User: The target is Veg protein from the Terrabacteria group, possibly a single domain of it: MNISDIRDEIKSLVNKEIMLKVSGSRAKTTMMKGIVNEVYSNIFTVLVDGVNKSFTYADVAIGDVCIYHM

The starting antibody Fv is: VH: QVQLVQSGAEVKKPGASVKVSCKASGYTFDDFAINWVRQAPGQGLEWMGLIIVIVGVTNYAQKLQGRVTMTTDTSTSTAYMELRSLRSDDTAVYYCARGLIFLGLDYWGQGTLVTVSS VL: DIQMTQSPSSLSASVGDRVTITCKASQNIHTPLGWYQQKPGKAPKRLIYSASRLSSGVPSRFSGSGSGTEFTLTISNLQPEDFATYYCQQDLDLPFTFGQGTKLEIK

This is the structural model for those sequences.
Amino acid sequence: MNISDIRDEIKSLVNKEIMLKVSGSRAKTTMMKGIVNEVYSNIFTVLVDGVNKSFTYADVAIGDVCIYHM
Amino acid sequence: QVQLVQSGAEVKKPGASVKVSCKASGYTFDDFAINWVRQAPGQGLEWMGLIIVIVGVTNYAQKLQGRVTMTTDTSTSTAYMELRSLRSDDTAVYYCARGLIFLGLDYWGQGTLVTVSS
Amino acid sequence: DIQMTQSPSSLSASVGDRVTITCKASQNIHTPLGWYQQKPGKAPKRLIYSASRLSSGVPSRFSGSGSGTEFTLTISNLQPEDFATYYCQQDLDLPFTFGQGTKLEIK
Repeated sequence: MNISDIRDEIKSLVNKEIMLKVSGSRAKTTMMKGIVNEVYSNIFTVLVDGVNKSFTYADVAIGDVCIYHM
Repeated sequence: QVQLVQSGAEVKKPGASVKVSCKASGYTFDDFAINWVRQAPGQGLEWMGLIIVIVGVTNYAQKLQGRVTMTTDTSTSTAYMELRSLRSDDTAVYYCARGLIFLGLDYWGQGTLVTVSS
Repeated sequence: DIQMTQSPSSLSASVGDRVTITCKASQNIHTPLGWYQQKPGKAPKRLIYSASRLSSGVPSRFSGSGSGTEFTLTISNLQPEDFATYYCQQDLDLPFTFGQGTKLEIK
């Protein structure tokens, strides 16, 4: 999927709770749960434990951020 | 080369339980959810639930709450679905299917026929 | 729960025809909608995801369109191997739900 396709799919999730698997450096994996908040041209935000966190559509495209239905 | 291989057909009596296995290969098991879908003879597809493999979090169809348990064994890349207190209307082919957001159910197991008869 | 309603329930067509199957959602689902083909005795196969994205290995004579509440699957240049039952499925919200199916028979 390209960036615009991912952005359109993320728009459908606004105000829905999702789970994210975020792959970091040195094979570090972080799991987080939050509500999709805002969708911008190159990023979207997720409210996680009261904190807005930003993610790029590019990271979703390459699999560094995996998203699951809750 | 993604493959989901399910356990063989089962014949059960009402009130029994069944546990169907689904062995995954050809991909990183922890990256996906495993969904379970059933199909009664001659008819449509019914979503039963899913398990998010890496964290073991489940979501079940409301009509099956209390009767179904979905688990995984990541050391063998295998998902399991157990349905308890079987009734004749649980007779169906049971499928496992891999899923991730935006992808739908992209790969399916071959199906496992469970027949519940007195 | 989001209900998915397919039409028609069945249809007959000839090899070479163009056929269209429709799927209606009971509420706006945006684009998380898949199309699945199932042949007798076989597991379903994903044809389309995200309303219009063709799965790898699926012939280009299959196409999907729509967003919101109305979606279509179009099969152009119908082939004998396209005999099957077709299901739509929404994957916006749990529980995931399927349409009731459309059986495609070749005359």

Where does the antibody sit?

Reply: The light chain meets the target's helical residues D5, E9 and S12, along with K16 and the terminal loop at H69. The heavy chain covers the strands carrying M19, K21, M31, I67 and Y68, and its CDR-H3 reaches the helix too. All structures and binding effects here are model predictions, not experimental findings.

Antibody residues carry H: for heavy or L: for light and are numbered sequentially along each chain. Unprefixed residues belong to the target. Each trial is compared with the reference, the best design so far.

User: In CDR-L2, L:S50 hydrogen-bonds to E9. What does L:S50D do?

Reply: It is predicted to weaken binding greatly, and no reliable pose emerges. Aspartate would put a negative charge beside E9 and near D5, so repulsion is a likely cause.

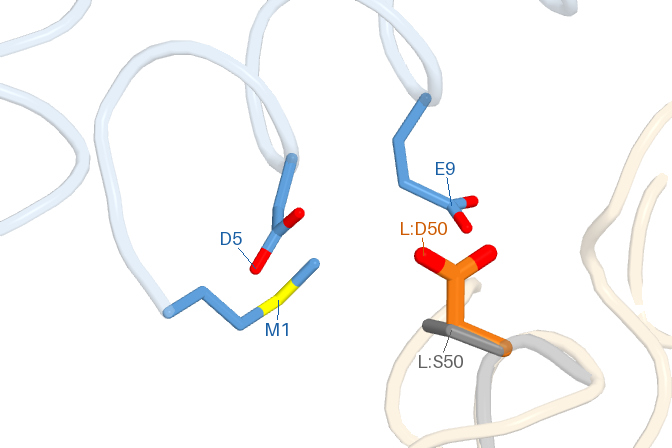
L:S50D is laid onto the earlier pose near M1, D5 and E9, with the old side chain gray, the new one orange and target residues blue. Throughout, dashed lines are the polar contacts of just the one model drawn; only those that persist from model to model count as bonds in the text.

User: L:P32 in CDR-L1 rests against S12. What about L:P32L?

Reply: This variant is predicted to bind better and becomes the reference. Leucine still meets S12, while L:L92 loses its contact there. The longer side chain may fit the helix surface better, though the contacts do not clearly explain the gain.

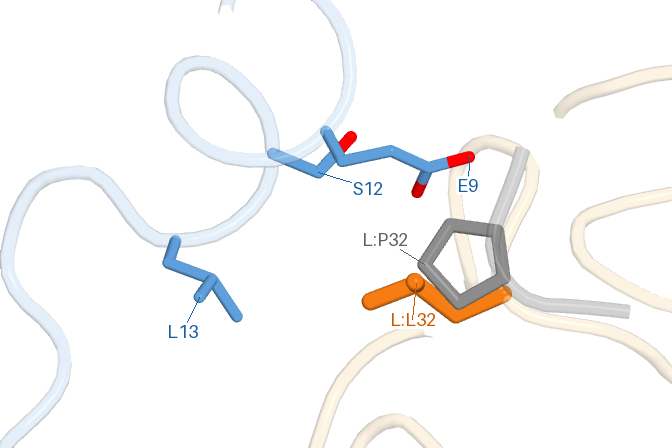
L:P32L is shown with E9, S12 and L13.

User: The backbone of L:D91, in CDR-L3, hydrogen-bonds to H69. How does L:D91P fare?

Reply: Predicted affinity decreases sharply, and the model cannot place the antibody with confidence. Proline removes the carboxylate and restricts the backbone, and either change could disturb the loop against H69.

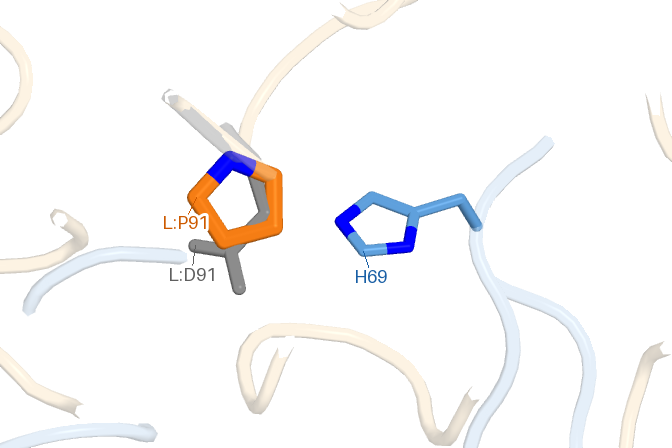
L:D91P is overlaid on the earlier pose beside H69.

User: And L:D91V, at that same contact with H69?

Reply: It is far less likely to bind, by the model, again with no dependable pose. Valine keeps an ordinary backbone, so proline's rigidity is probably not the whole story. Both remove an acidic group near the target's histidine.

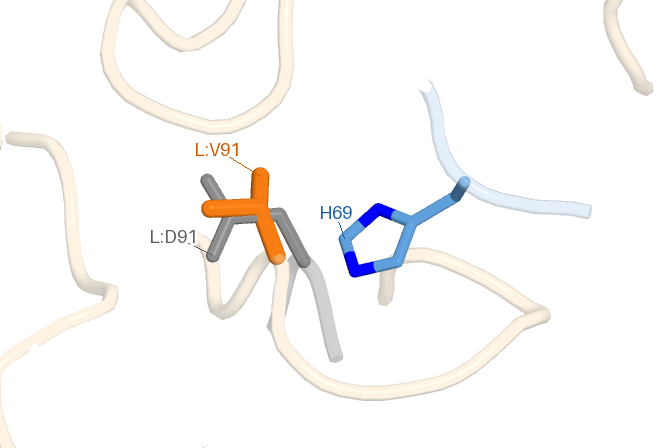
L:D91V is shown beside H69.

User: H:F102 in CDR-H3 lies against M1, E9, I10 and L13. What happens with H:F102R?

Reply: The variant is predicted to bind much worse, and its placement is uncertain. Arginine could in principle pair with E9, but the other neighbors are nonpolar and probably suit a phenyl ring better than a charge.

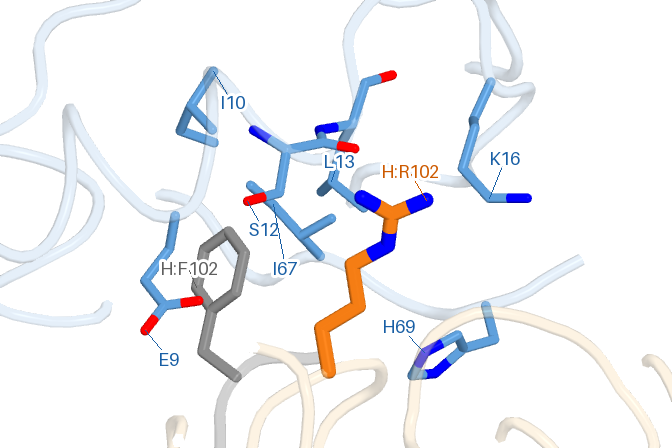
H:F102R is laid onto the earlier pose among E9, I10, L13 and I67.

User: Next door, H:I101 touches L13, I67 and H69, and makes a backbone-to-backbone hydrogen bond with I67. What does H:I101Y do?

Reply: It is predicted to strengthen binding greatly and joins L:P32L in the reference. Tyrosine keeps those interactions and also reaches I18 and Y68, while L:D91 gains a side-chain hydrogen bond to H69. The ring seems to fill the space between helix and strands more completely than isoleucine.

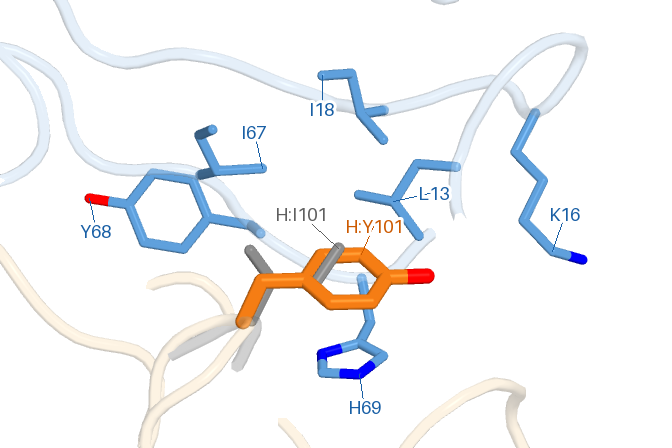
H:I101Y is shown among L13, I18, I67, Y68 and H69.

User: H:A33 in CDR-H1 only grazes Y68. What about H:A33F?

Reply: Predicted affinity falls steeply, with no convincing arrangement of the complex. There may be no room for a ring here, so that it crowds Y68 or the neighboring antibody loops.

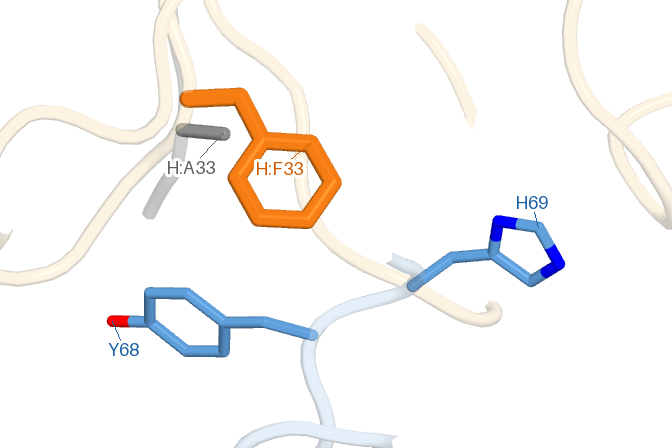
H:A33F is shown near Y68 and H69.

User: In the same loop, H:D30 brushes K21 and Y68. How does H:D30L compare?

Reply: Predicted binding is about the same, and the reference keeps aspartate. Leucine makes equally faint contact with both residues, which suggests that this side chain contributes little at the rim of the site.

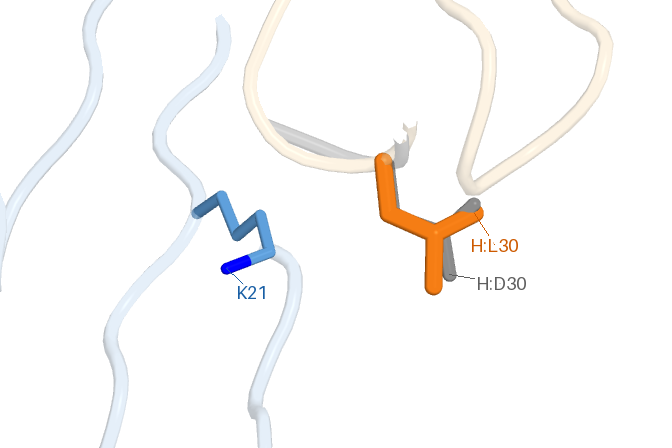
H:D30L is shown near K21.

User: Back at L:S50 and its hydrogen bond to E9, what does L:S50H do?

Reply: It is predicted to bind worse. Histidine touches M1 and hydrogen-bonds to both D5 and E9, and H:F102 and L:L32 gain contacts with V60 and E9, respectively. However, the L:T31 bond to E9, the L:R53 contact with M1 and the L:D91 side-chain bond to H69 disappear. The larger residue may shift the light chain. Together with the aspartate result, this points to a small, neutral side chain here.

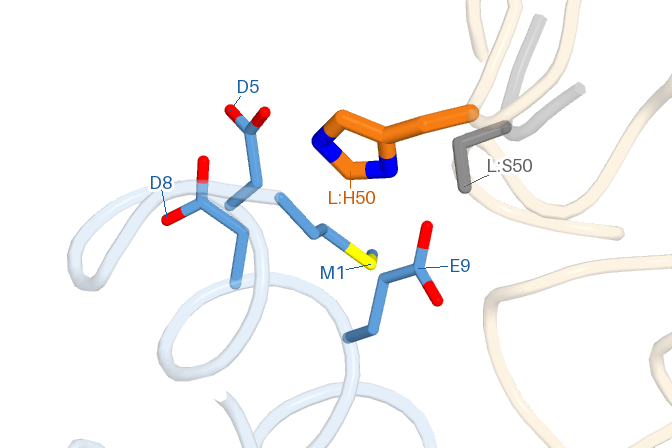
L:S50H is shown with M1, D5, D8 and E9.

User: H:L100 in CDR-H3 sits against C66 and Y68. What is the effect of H:L100Y?

Reply: This substitution is predicted to weaken binding severely. Tyrosine holds no stable contact with the target, and H:Y101 loses L13, Y68 and H69, touching M1 as H:L103 now does. The ring probably does not fit against the strand and displaces the loop.

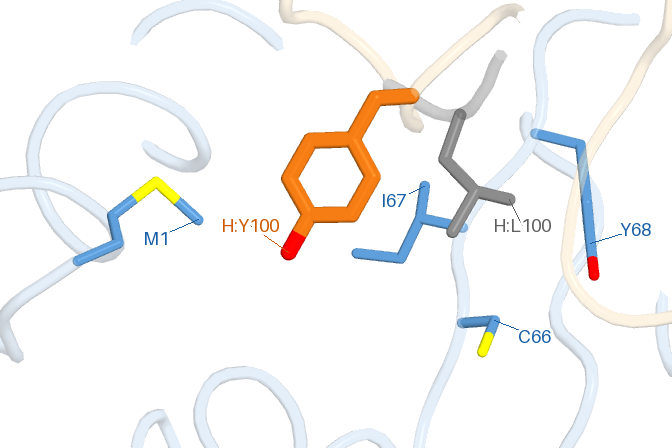
H:L100Y is shown with M1, C66, I67 and Y68.

User: In CDR-H2, H:I54 contacts K21 and M31. What about H:I54E?

Reply: Predicted affinity increases, and the substitution is carried forward with L:P32L and H:I101Y. Glutamate keeps both contacts and forms a salt bridge with K21, while the H:D30 backbone gains a hydrogen bond to that lysine. The likely advantage is a complementary charge on a side chain still long enough to lie against M31.

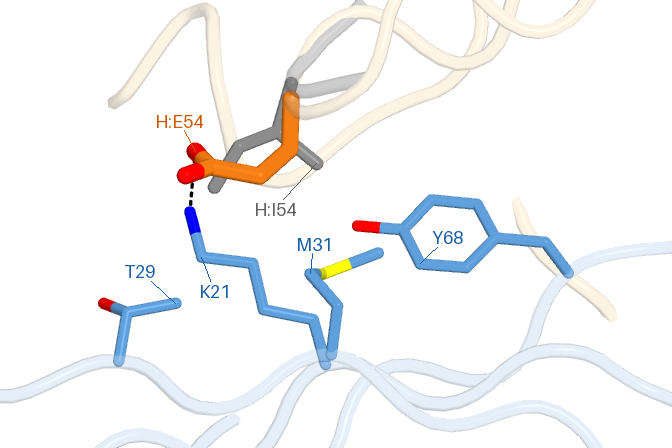
H:I54E is shown with K21, T29, M31 and Y68.

User: L:L92 in CDR-L3 leans on K16. How does L:L92Q fare?

Reply: It is less likely to bind, by the model. A backbone hydrogen bond to K16 replaces the packing, and L:D91 loses its side-chain bond to H69. Leucine's nonpolar contact, presumably with the lysine's carbon chain, may help position the loop.

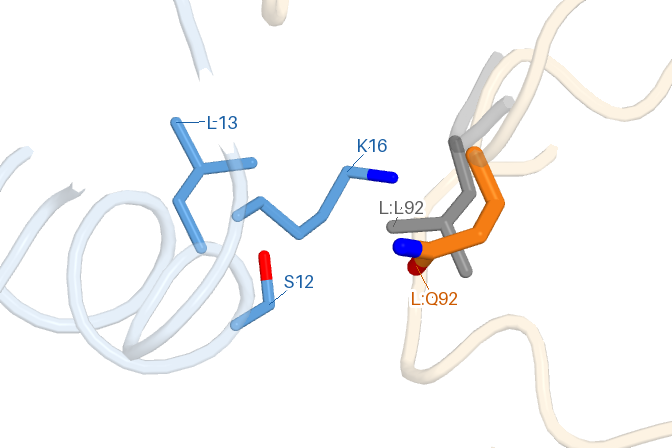
L:L92Q is shown with S12, L13 and K16.

User: L:D91 now bonds to H69 through both backbone and side chain. What does L:D91L do?

Reply: The variant is predicted to bind far worse. The backbone bond survives, but the side-chain bond goes, as do the contacts of H:L100 with C66, H:F102 with I10 and L:R53 with M1. Proline, valine and leucine all bring large predicted losses, which suggests that aspartate's polar group matters here.

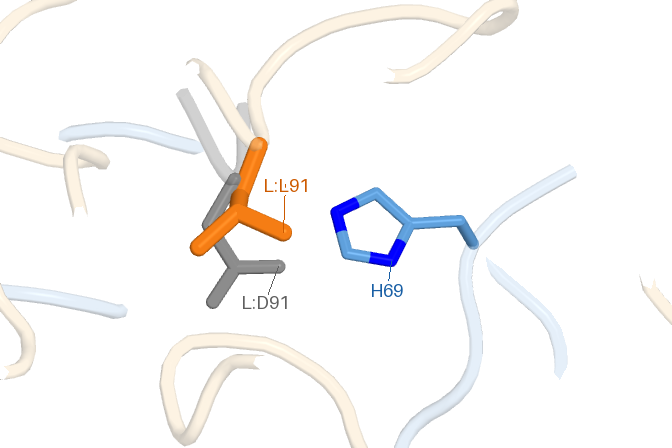
L:D91L is shown beside H69.

User: H:F32 in CDR-H1 has only slight contact with Y68. What about H:F32T?

Reply: Predicted affinity decreases. Threonine also just grazes Y68, while H:F102 gains contact with I67 and L:D91 loses its side-chain bond to H69. The local contacts do not explain the loss, though the ring may support the antibody's own loops.

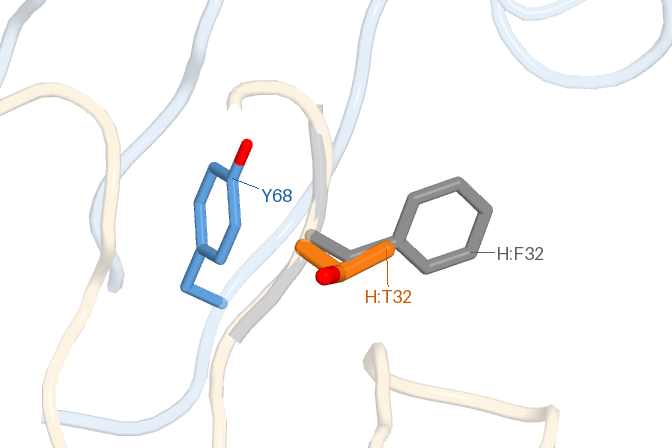
H:F32T is shown near Y68.

User: L:F96 in CDR-L3 rests on H69. What happens with L:F96Y?

Reply: It is predicted to weaken binding, even though tyrosine keeps that contact and adds a hydrogen bond to H69. The new bond may not repay the cost of taking a hydroxyl out of water.

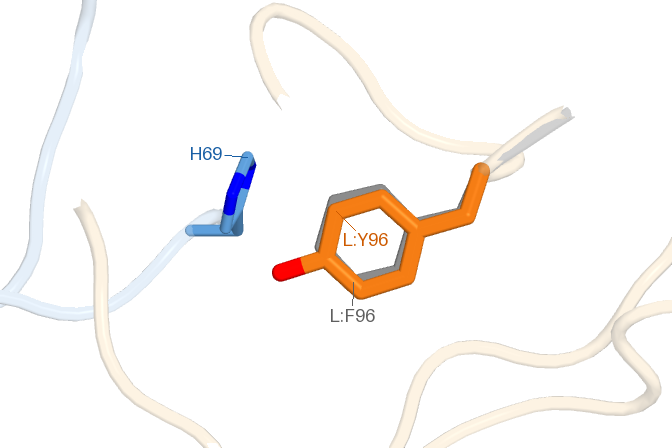
L:F96Y is shown beside H69.

User: L:L94, in the same loop, also lies against H69. How does L:L94I compare?

Reply: It is much less likely to bind, by the model. Isoleucine only skims H69 and M70, and L:D91 loses its side-chain bond to H69, although H:F102 gains contact with I67. The two residues are isomers, so shape is the probable cause: branching nearer the backbone may pull the side chain away from the histidine.

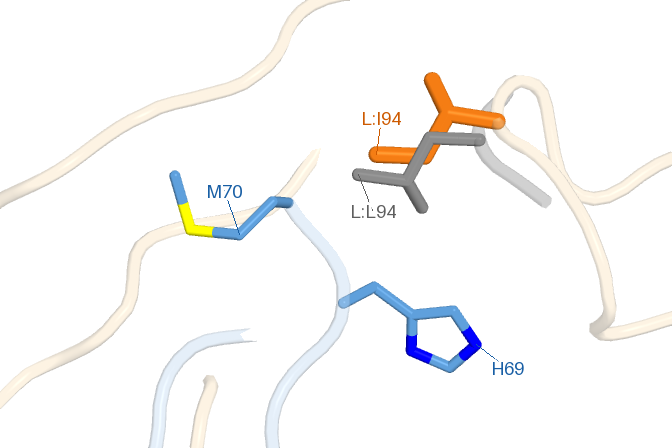
L:L94I is shown with H69 and M70.

User: H:Y101 contacts L13, I18, I67, Y68 and H69, with its backbone bonded to I67. What does H:Y101W do?

Reply: The variant is predicted to bind worse. Tryptophan keeps L13, H69 and the interactions with I67, but trades I18 and Y68 for K16. H:F102 picks up I67, and the L:D91 side-chain bond to H69 is lost. Tyrosine seems to match a space that isoleucine underfills and the wider indole fits awkwardly.

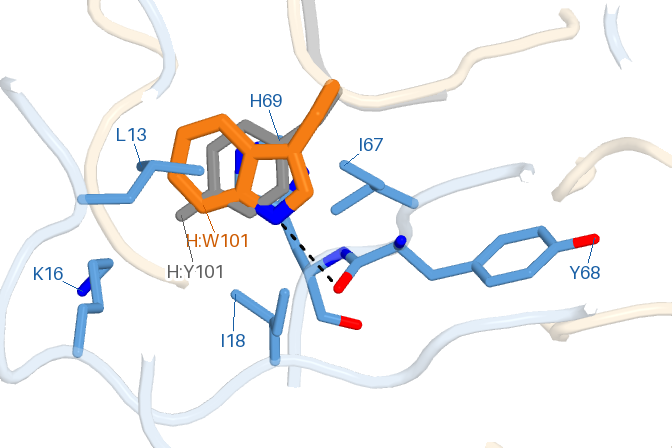
H:Y101W is shown among L13, K16, I18, I67, Y68 and H69.

User: Which design comes out best overall?

Reply: The one carrying L:P32L, H:I101Y and H:I54E. It is predicted to bind far better than the starting antibody, and its interface is modelled with confidence.

Its sequence is: VH: QVQLVQSGAEVKKPGASVKVSCKASGYTFDDFAINWVRQAPGQGLEWMGLIIVEVGVTNYAQKLQGRVTMTTDTSTSTAYMELRSLRSDDTAVYYCARGLYFLGLDYWGQGTLVTVSS VL: DIQMTQSPSSLSASVGDRVTITCKASQNIHTLLGWYQQKPGKAPKRLIYSASRLSSGVPSRFSGSGSGTEFTLTISNLQPEDFATYYCQQDLDLPFTFGQGTKLEIK

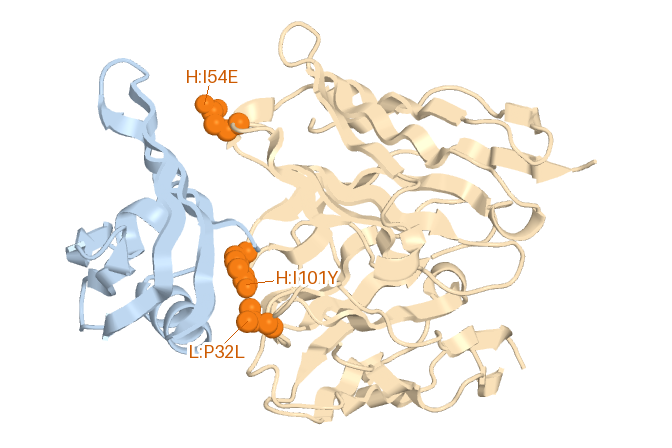
The whole final complex is shown with the target pale blue, the antibody pale orange and the substituted side chains as orange spheres.

User: So what does this target want from a binder?

Reply: At the center, the predictions favor nonpolar and aromatic side chains of the right size. Tyrosine at H:101 spans L13, I18 and I67 to H69, with its backbone bonded to I67. It is flanked by leucine at H:100, against C66 and Y68, and phenylalanine at H:102, against the helix.

Around H69, they favor aspartate at L:91, leucine at L:94 and phenylalanine at L:96. The L:D91 side-chain bond vanishes in several variants predicted to bind worse, so it may be a sign of a well-seated interface. Leucine is also preferred at L:32, near S12, and at L:92, against K16.

At the edges, the best modelled design matches the target's charges: H:E54 and H:D31 pair with K21, L:D93 with K16, and L:R53 with D5, though only H:54 among these is tested by substitution. A small, neutral serine at L:50 suits E9.

The predictions disfavor an acid at L:50, arginine at H:102, nonpolar residues at L:91, large rings at H:33 or H:100, and trading the ring at H:32 for threonine. Even conservative swaps around H69 lower predicted affinity, and a new hydrogen bond does not by itself make a design more likely to bind in the model.